Designing a nanobody against a Burkholderiaceae DUF1488 protein

The target is a DUF1488 family protein from Burkholderiaceae, possibly a single domain of it: MSYEQTPGTLPIEISHDVRFTLTIDGVEQRFVISREALEDHFGYEVGRIGAAVEAFGRGKVRIFEVAVRKPNIGETDSIVITTFDF

The starting nanobody, numbered sequentially rather than by an antibody scheme, is: QVQLVESGGGLVQAGDSLTLSCAASGRTSSILRMGWFRQHPGKEREFVASIRWSDGSTYYADSVKGRFTISRDDVKNMVYLQMNSLKPEDTAVYYCAAKTRELDSSGYFLPAYWGQGTQVTVSS

Folding the sequences together gives this model.
Amino acid sequence: MSYEQTPGTLPIEISHDVRFTLTIDGVEQRFVISREALEDHFGYEVGRIGAAVEAFGRGKVRIFEVAVRKPNIGETDSIVITTFDF
Amino acid sequence: QVQLVESGGGLVQAGDSLTLSCAASGRTSSILRMGWFRQHPGKEREFVASIRWSDGSTYYADSVKGRFTISRDDVKNMVYLQMNSLKPEDTAVYYCAAKTRELDSSGYFLPAYWGQGTQVTVSS
Repeated sequence: MSYEQTPGTLPIEISHDVRFTLTIDGVEQRFVISREALEDHFGYEVGRIGAAVEAFGRGKVRIFEVAVRKPNIGETDSIVITTFDF
Repeated sequence: QVQLVESGGGLVQAGDSLTLSCAASGRTSSILRMGWFRQHPGKEREFVASIRWSDGSTYYADSVKGRFTISRDDVKNMVYLQMNSLKPEDTAVYYCAAKTRELDSSGYFLPAYWGQGTQVTVSS
């Protein structure tokens, strides 16, 4: 299995969650990692501009490893990653 | 070792409210976060809500925001899910989950603990 951050995309903070896109075996998949996962595992600092994306960056390798193992639930554009996935 | 027991499921009509309960027992001192998941027929479990044990801060899936409320009683080691304005789409088996600070021999967190589930059925 091969994966990378989809070329031309950047992680984006949405309501303190972080949205990102991976290309997994040639297929694009959108993910959202919850702010609670970022707080619990990657040092998210509530209240500072850009803190969620910075926390994402600290955990990027681990977050991608977890993300690619998530089963596709088929309902939404994005797969949600929570603290329970780590 | 943490044991989780859910209760409060049942059959209700659309628009009704229902409260689920989860009792945690065993080695509860290591609990980092508790939460609720649900599993629709033929689908994977999906996240519903969580509450951080240390400070009670909450997080909700978009599909339940504004309708469901998670809360805790940290003396009794109870977690609750108040479900308001229920819809047929909320029909699922609801599972309580606990994430602890415990690590395996490789330094990874142990898998979350899960209850056996409680059925919620919302008729139209």

All structures and outcomes here are computed predictions, and none is a laboratory measurement.

Variant 1. G35Y/S50R is expected to reduce affinity sharply. In the starting binder, G35 of CDR1 grazes the target's helical F84, and S50 of CDR2 rests against the same ring. The variant has no reliable pose. Two large side chains probably crowd the space F84 occupies, though their effects can't be separated.

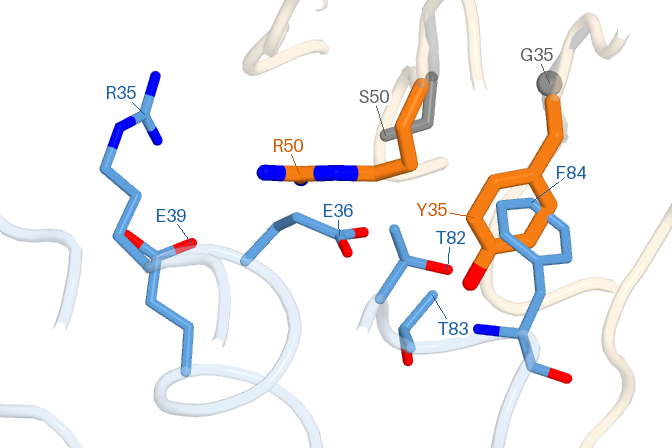
G35Y/S50R laid onto the earlier pose near target E36 and F84, with old side chains gray, new ones orange and target residues blue. Throughout, dashed lines are the polar contacts of just the one model drawn; a bond that most other predictions lack is treated as absent in the text.

Variant 2. K99L/F109R underperforms the starting design in silico. Both positions are in CDR3, where K99 lies against target F84 and F109 against target H41. One replacement removes a positive charge and the other puts one in place of an aromatic ring. With no dependable pose, it is unclear which matters.

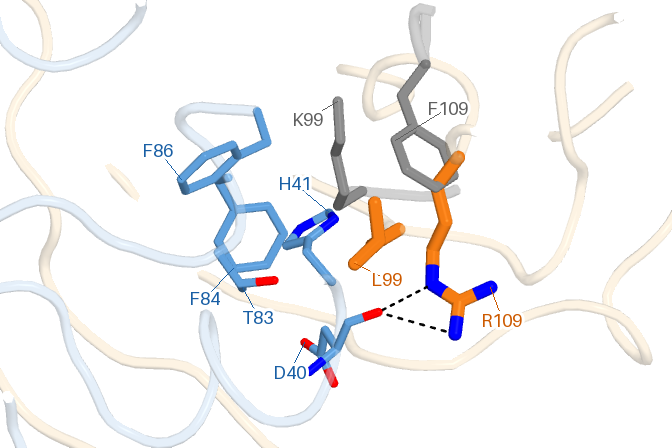
K99L/F109R with target H41, F84 and their neighbors.

Variant 3. G35S is inferior by the score. Serine is only a small step up from glycine, yet the model can no longer place the binder with confidence. This CDR1 position may have no room for a side chain beside target F84, or it may need glycine's backbone freedom.

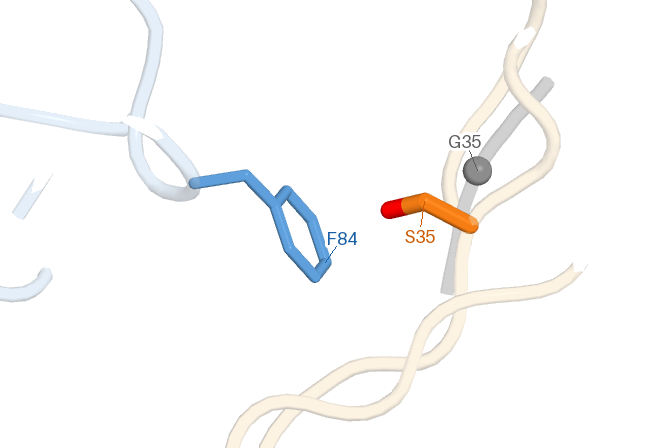
G35S beside target F84.

Variant 4. With K99W, predicted affinity falls steeply. Lysine's slender, flexible chain lies along target F84, while the tryptophan variant yields no trustworthy pose. An aromatic partner for phenylalanine sounds attractive, but the rigid double ring may not fit, and the charge is lost too.

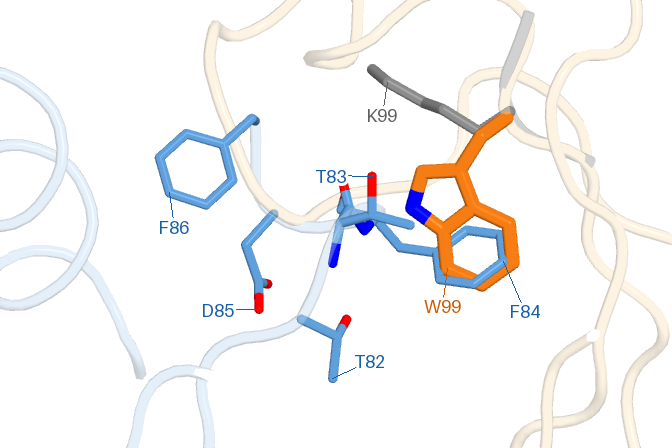
K99W laid onto the earlier pose, with target T83, F84 and F86.

Variant 5. L32Y outperforms the starting design in silico and becomes the running best. In CDR1, leucine simply leans on target D40. Tyrosine keeps that contact and adds hydrogen bonds to target H41 and T83. These plausibly outweigh the loss of a contact between framework E44 and target I73.

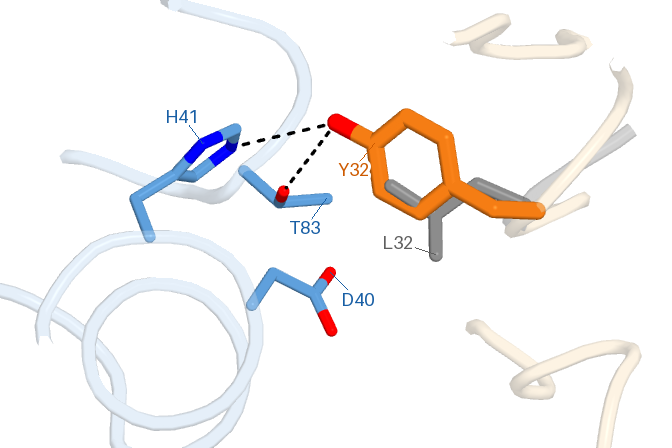
L32Y with target D40, H41 and T83.

Variant 6. Y59H/A112V is far inferior to the running best by the score. Y59 in CDR2 hydrogen-bonds to target D17 and covers target S34, R35 and E36, while A112 in CDR3 just brushes target F84. No convincing pose emerges. Histidine may fall short of D17, valine may crowd F84, or both.

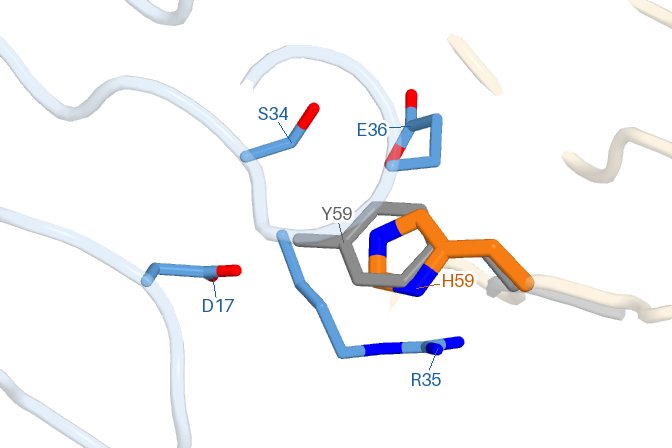
Y59H with target D17, S34, R35 and E36.

Variant 7. R33T is expected to reduce affinity. The CDR1 arginine forms salt bridges with E36, E39 and D40, the acidic face of a target helix, and also touches target T83 and F84. Threonine keeps only the F84 contact, and the binder's Y32 loses its hydrogen bond to target H41. In this setting, little seems to compensate.

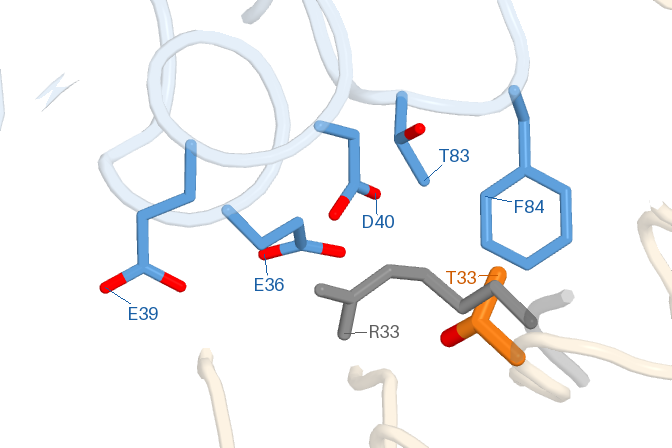
R33T with target E36, E39, D40, T83 and F84.

Variant 8. R33T/F109M also underperforms in silico, so the L32Y design stays in front. The binder shifts: T33 hydrogen-bonds to target E36, and M109 meets target D40, where phenylalanine only skimmed target H41 and F86. Binder Y32 swaps its hydrogen bond from target H41 to D40, and framework E46 gains one to target N72. The new contacts apparently fail to offset the losses, which include arginine's salt bridges.

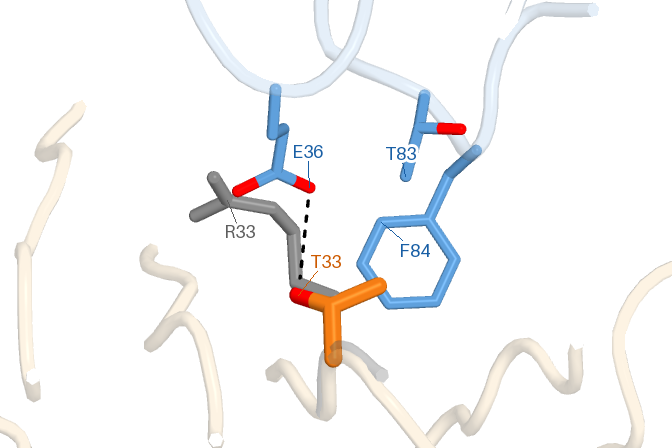
R33T with target E36, T83 and F84, the old binder laid onto the new pose.

Variant 9. E102S/F109M is expected to enhance affinity, and both CDR3 replacements join Y32 in the running best. Methionine settles against target H41 more fully than phenylalanine did, perhaps because it can bend, and binder A112 now rests on target F84. Position 102 has no lasting target contact before or after, although shedding a negative charge could help near an acidic surface. Neither replacement can take the credit alone.

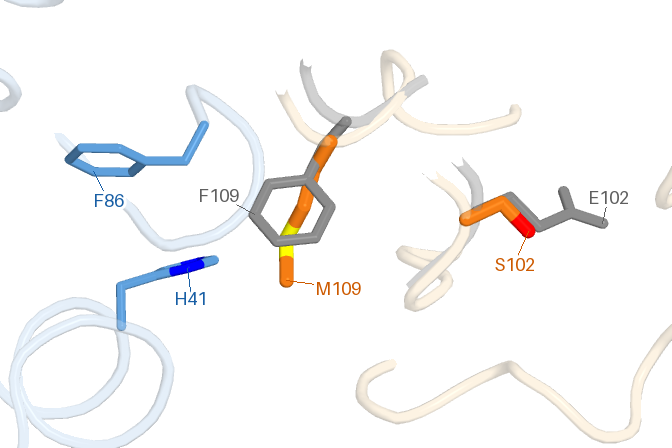
E102S/F109M with target H41 and F86.

Variant 10. By the score, S50Y/Y59R is greatly inferior. In CDR2, the small S50 hydrogen-bonds to target E36 while touching F84, and Y59 bonds to target D17. The variant's placement is uncertain. Tyrosine may be too large at 50, and arginine at 59 would put a positive charge near target R35.

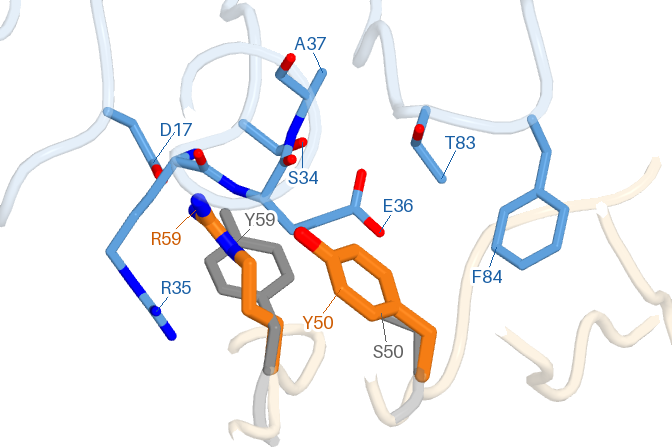
S50Y/Y59R laid onto the earlier pose, with target D17, R35, E36 and F84.

Variant 11. S50D/R52S underperforms badly in silico. Aspartate puts a negative charge beside target E36, where serine made a hydrogen bond, and shortening R52 removes its salt bridge to target E39. Binder R33 also loses its bridge to E39, and Y59 and A112 each give up a contact. Both replacements make CDR2 more negative, a likely mismatch with this acidic helix.

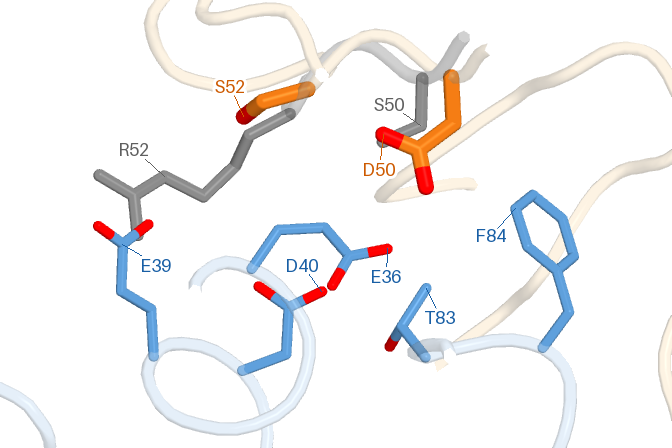
S50D/R52S with target E36, E39, D40 and F84.

Variant 12. Y32L/R33T is expected to enhance affinity greatly and becomes the running best. Locally it gives up a lot: the restored leucine only grazes target D40, the hydrogen bond to target H41 is gone, and threonine sits against target T83 and F84 without salt bridges. But the binder shifts. Framework E46 bonds to target N72, framework F47 reaches target V80, and R52 lies along target E36, while binder E44 and S50 lose contacts. The new seating may explain the gain. Since R33T fared worse in variants 7 and 8, both with Y32 and E102, its value seems to depend on the surrounding sequence.

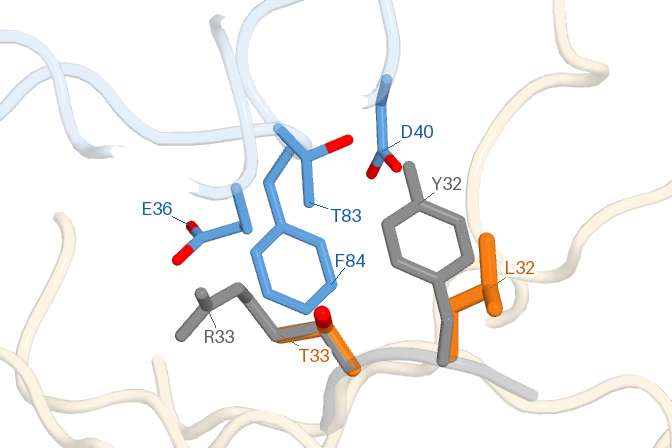
Y32L/R33T with target E36, D40, T83 and F84, the old binder laid onto the new pose.

Variant 13. K99T brings a large drop in predicted affinity. Lysine now spans target T83 and F84, and with threonine the model settles on no clear pose. Leucine, tryptophan and threonine have all appeared here in poorer designs, suggesting that the site needs lysine's flexible reach, its charge, or both.

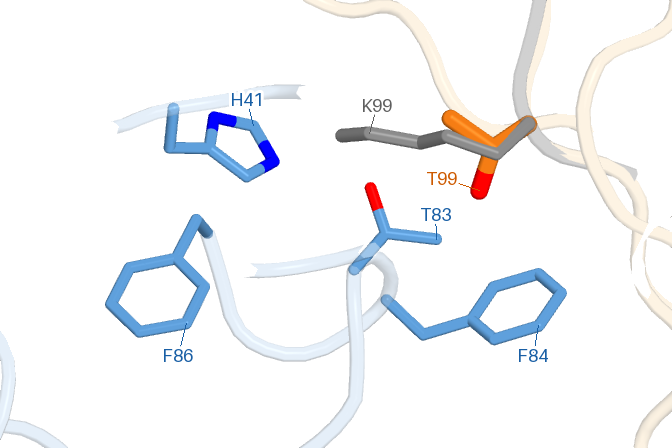
K99T laid onto the earlier pose, with target H41, T83, F84 and F86.

Variant 14. S50Y/R52Y falls far behind the running best in silico. S50 only lightly touches target E36, T82 and F84, while R52 forms salt bridges with target E39 and D40. The variant has no credible pose. Tyrosine cannot reproduce those charge pairs, and added bulk at 50 is again a possible cause.

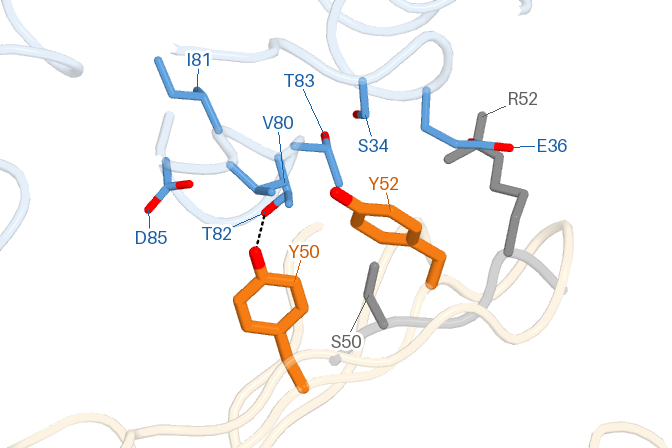
S50Y/R52Y with target E36, V80, T82 and T83.

Variant 15. D55V is much inferior by the score. The CDR2 aspartate forms a salt bridge with target R35, whereas valine finds no stable partner. Binder S57 moves its hydrogen bond from R35 to target E36, Y59 loses its bond to the R35 backbone, and framework D62 loses a contact with target S78. The charge pair seems to steady the surrounding interface.

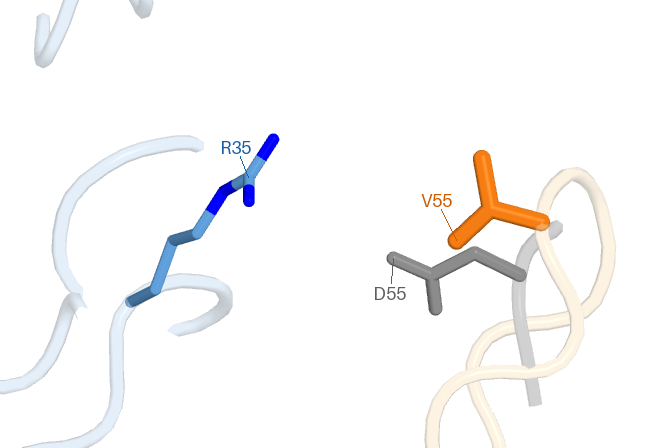
D55V beside target R35.

Variant 16. D55N is likewise expected to reduce affinity strongly. Asparagine has nearly aspartate's shape but no charge, and it merely brushes target E36. Binder S57 again leaves target R35, and its new bond to E36, with another from Y59, does not rescue the design. Together with valine, this points to the negative charge as what matters at 55.

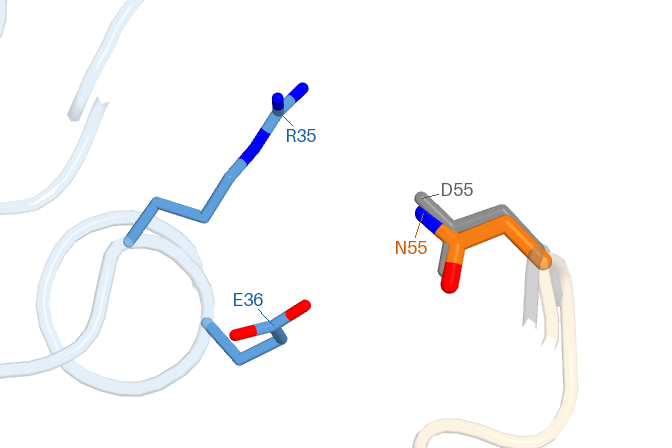
D55N with target R35 and E36.

Variant 17. T33R/S105D underperforms by a wide margin in silico. Arginine regains its salt bridges to target E36, E39 and D40, but the binder shifts and loses the contacts that E46, F47 and R52 gained in variant 12. Position 105 in CDR3 has no steady target contact either way, though its new charge could contribute. Restored salt bridges are evidently no guarantee of a better prediction.

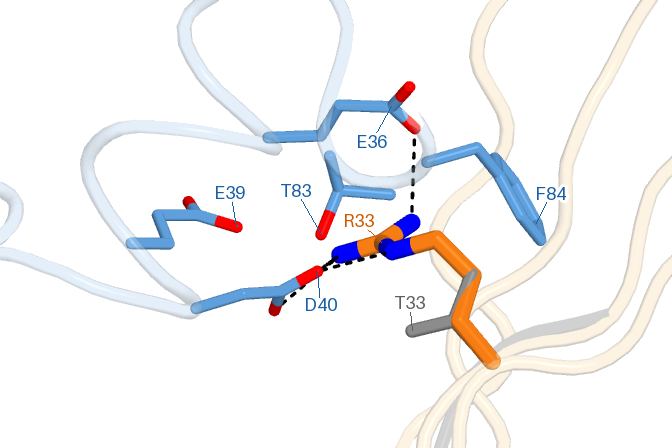
T33R with target E36, E39, D40, T83 and F84, the old binder laid onto the new pose.

Variant 18. For T33E/Y59F, the expected loss of affinity is large, and no pose is well supported. Glutamate replaces a threonine that lay against target T83 and F84, bringing negative charge near the acidic helix. Phenylalanine keeps the ring at 59 but lacks the hydroxyl to bond with target D17. Either could be responsible.

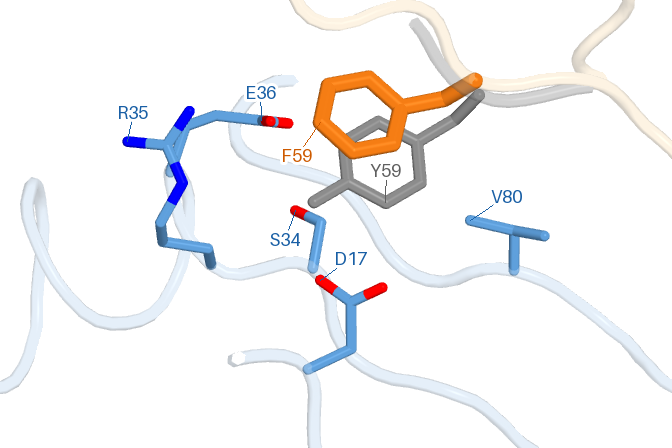
Y59F laid onto the earlier pose, with target D17, S34, R35, E36 and V80.

The overall best is variant 12, which carries R33T/E102S/F109M relative to the start. It is far superior to the starting design by the score, and its interface is predicted with confidence.

Its sequence is: QVQLVESGGGLVQAGDSLTLSCAASGRTSSILTMGWFRQHPGKEREFVASIRWSDGSTYYADSVKGRFTISRDDVKNMVYLQMNSLKPEDTAVYYCAAKTRSLDSSGYMLPAYWGQGTQVTVSS

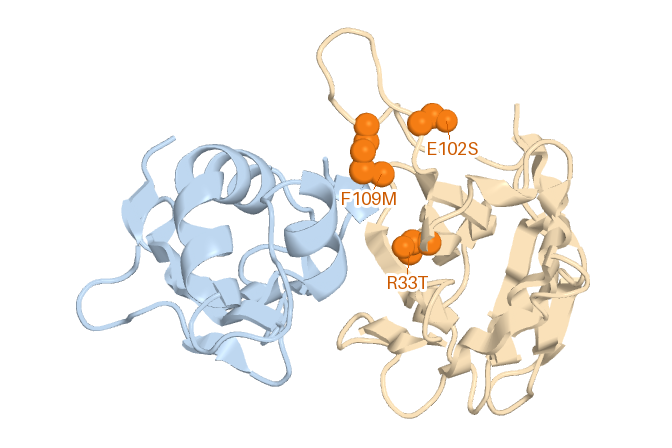
The final complex, with the target pale blue, the binder pale orange and side chains that differ from the start as orange spheres.

The predictions favor a binder that surrounds target F84, here with T33, F37, A97, K99 and A112. They prefer glycine at binder position 35, lysine at 99 and a small, neutral residue at 50. Around the target helix running through R35 to H41, they favor matched charges: D55 for target R35, supported by S57, and R52 for target E39 and D40. Binder Y59 offers a ring for target S34, E36 and V80 and a hydroxyl for D17, although it was only ever replaced alongside another residue.

At the edges, the favored design sets M109 against target D40 and H41, Y108 against R62, F47 against V80 and T82, and E46 by N72. It pairs L32 with T33, accepting fewer salt bridges in a different seating. The predictions argue against bulk around target F84, negative charge facing target E36, E39 and D40, and a neutral residue at binder position 55.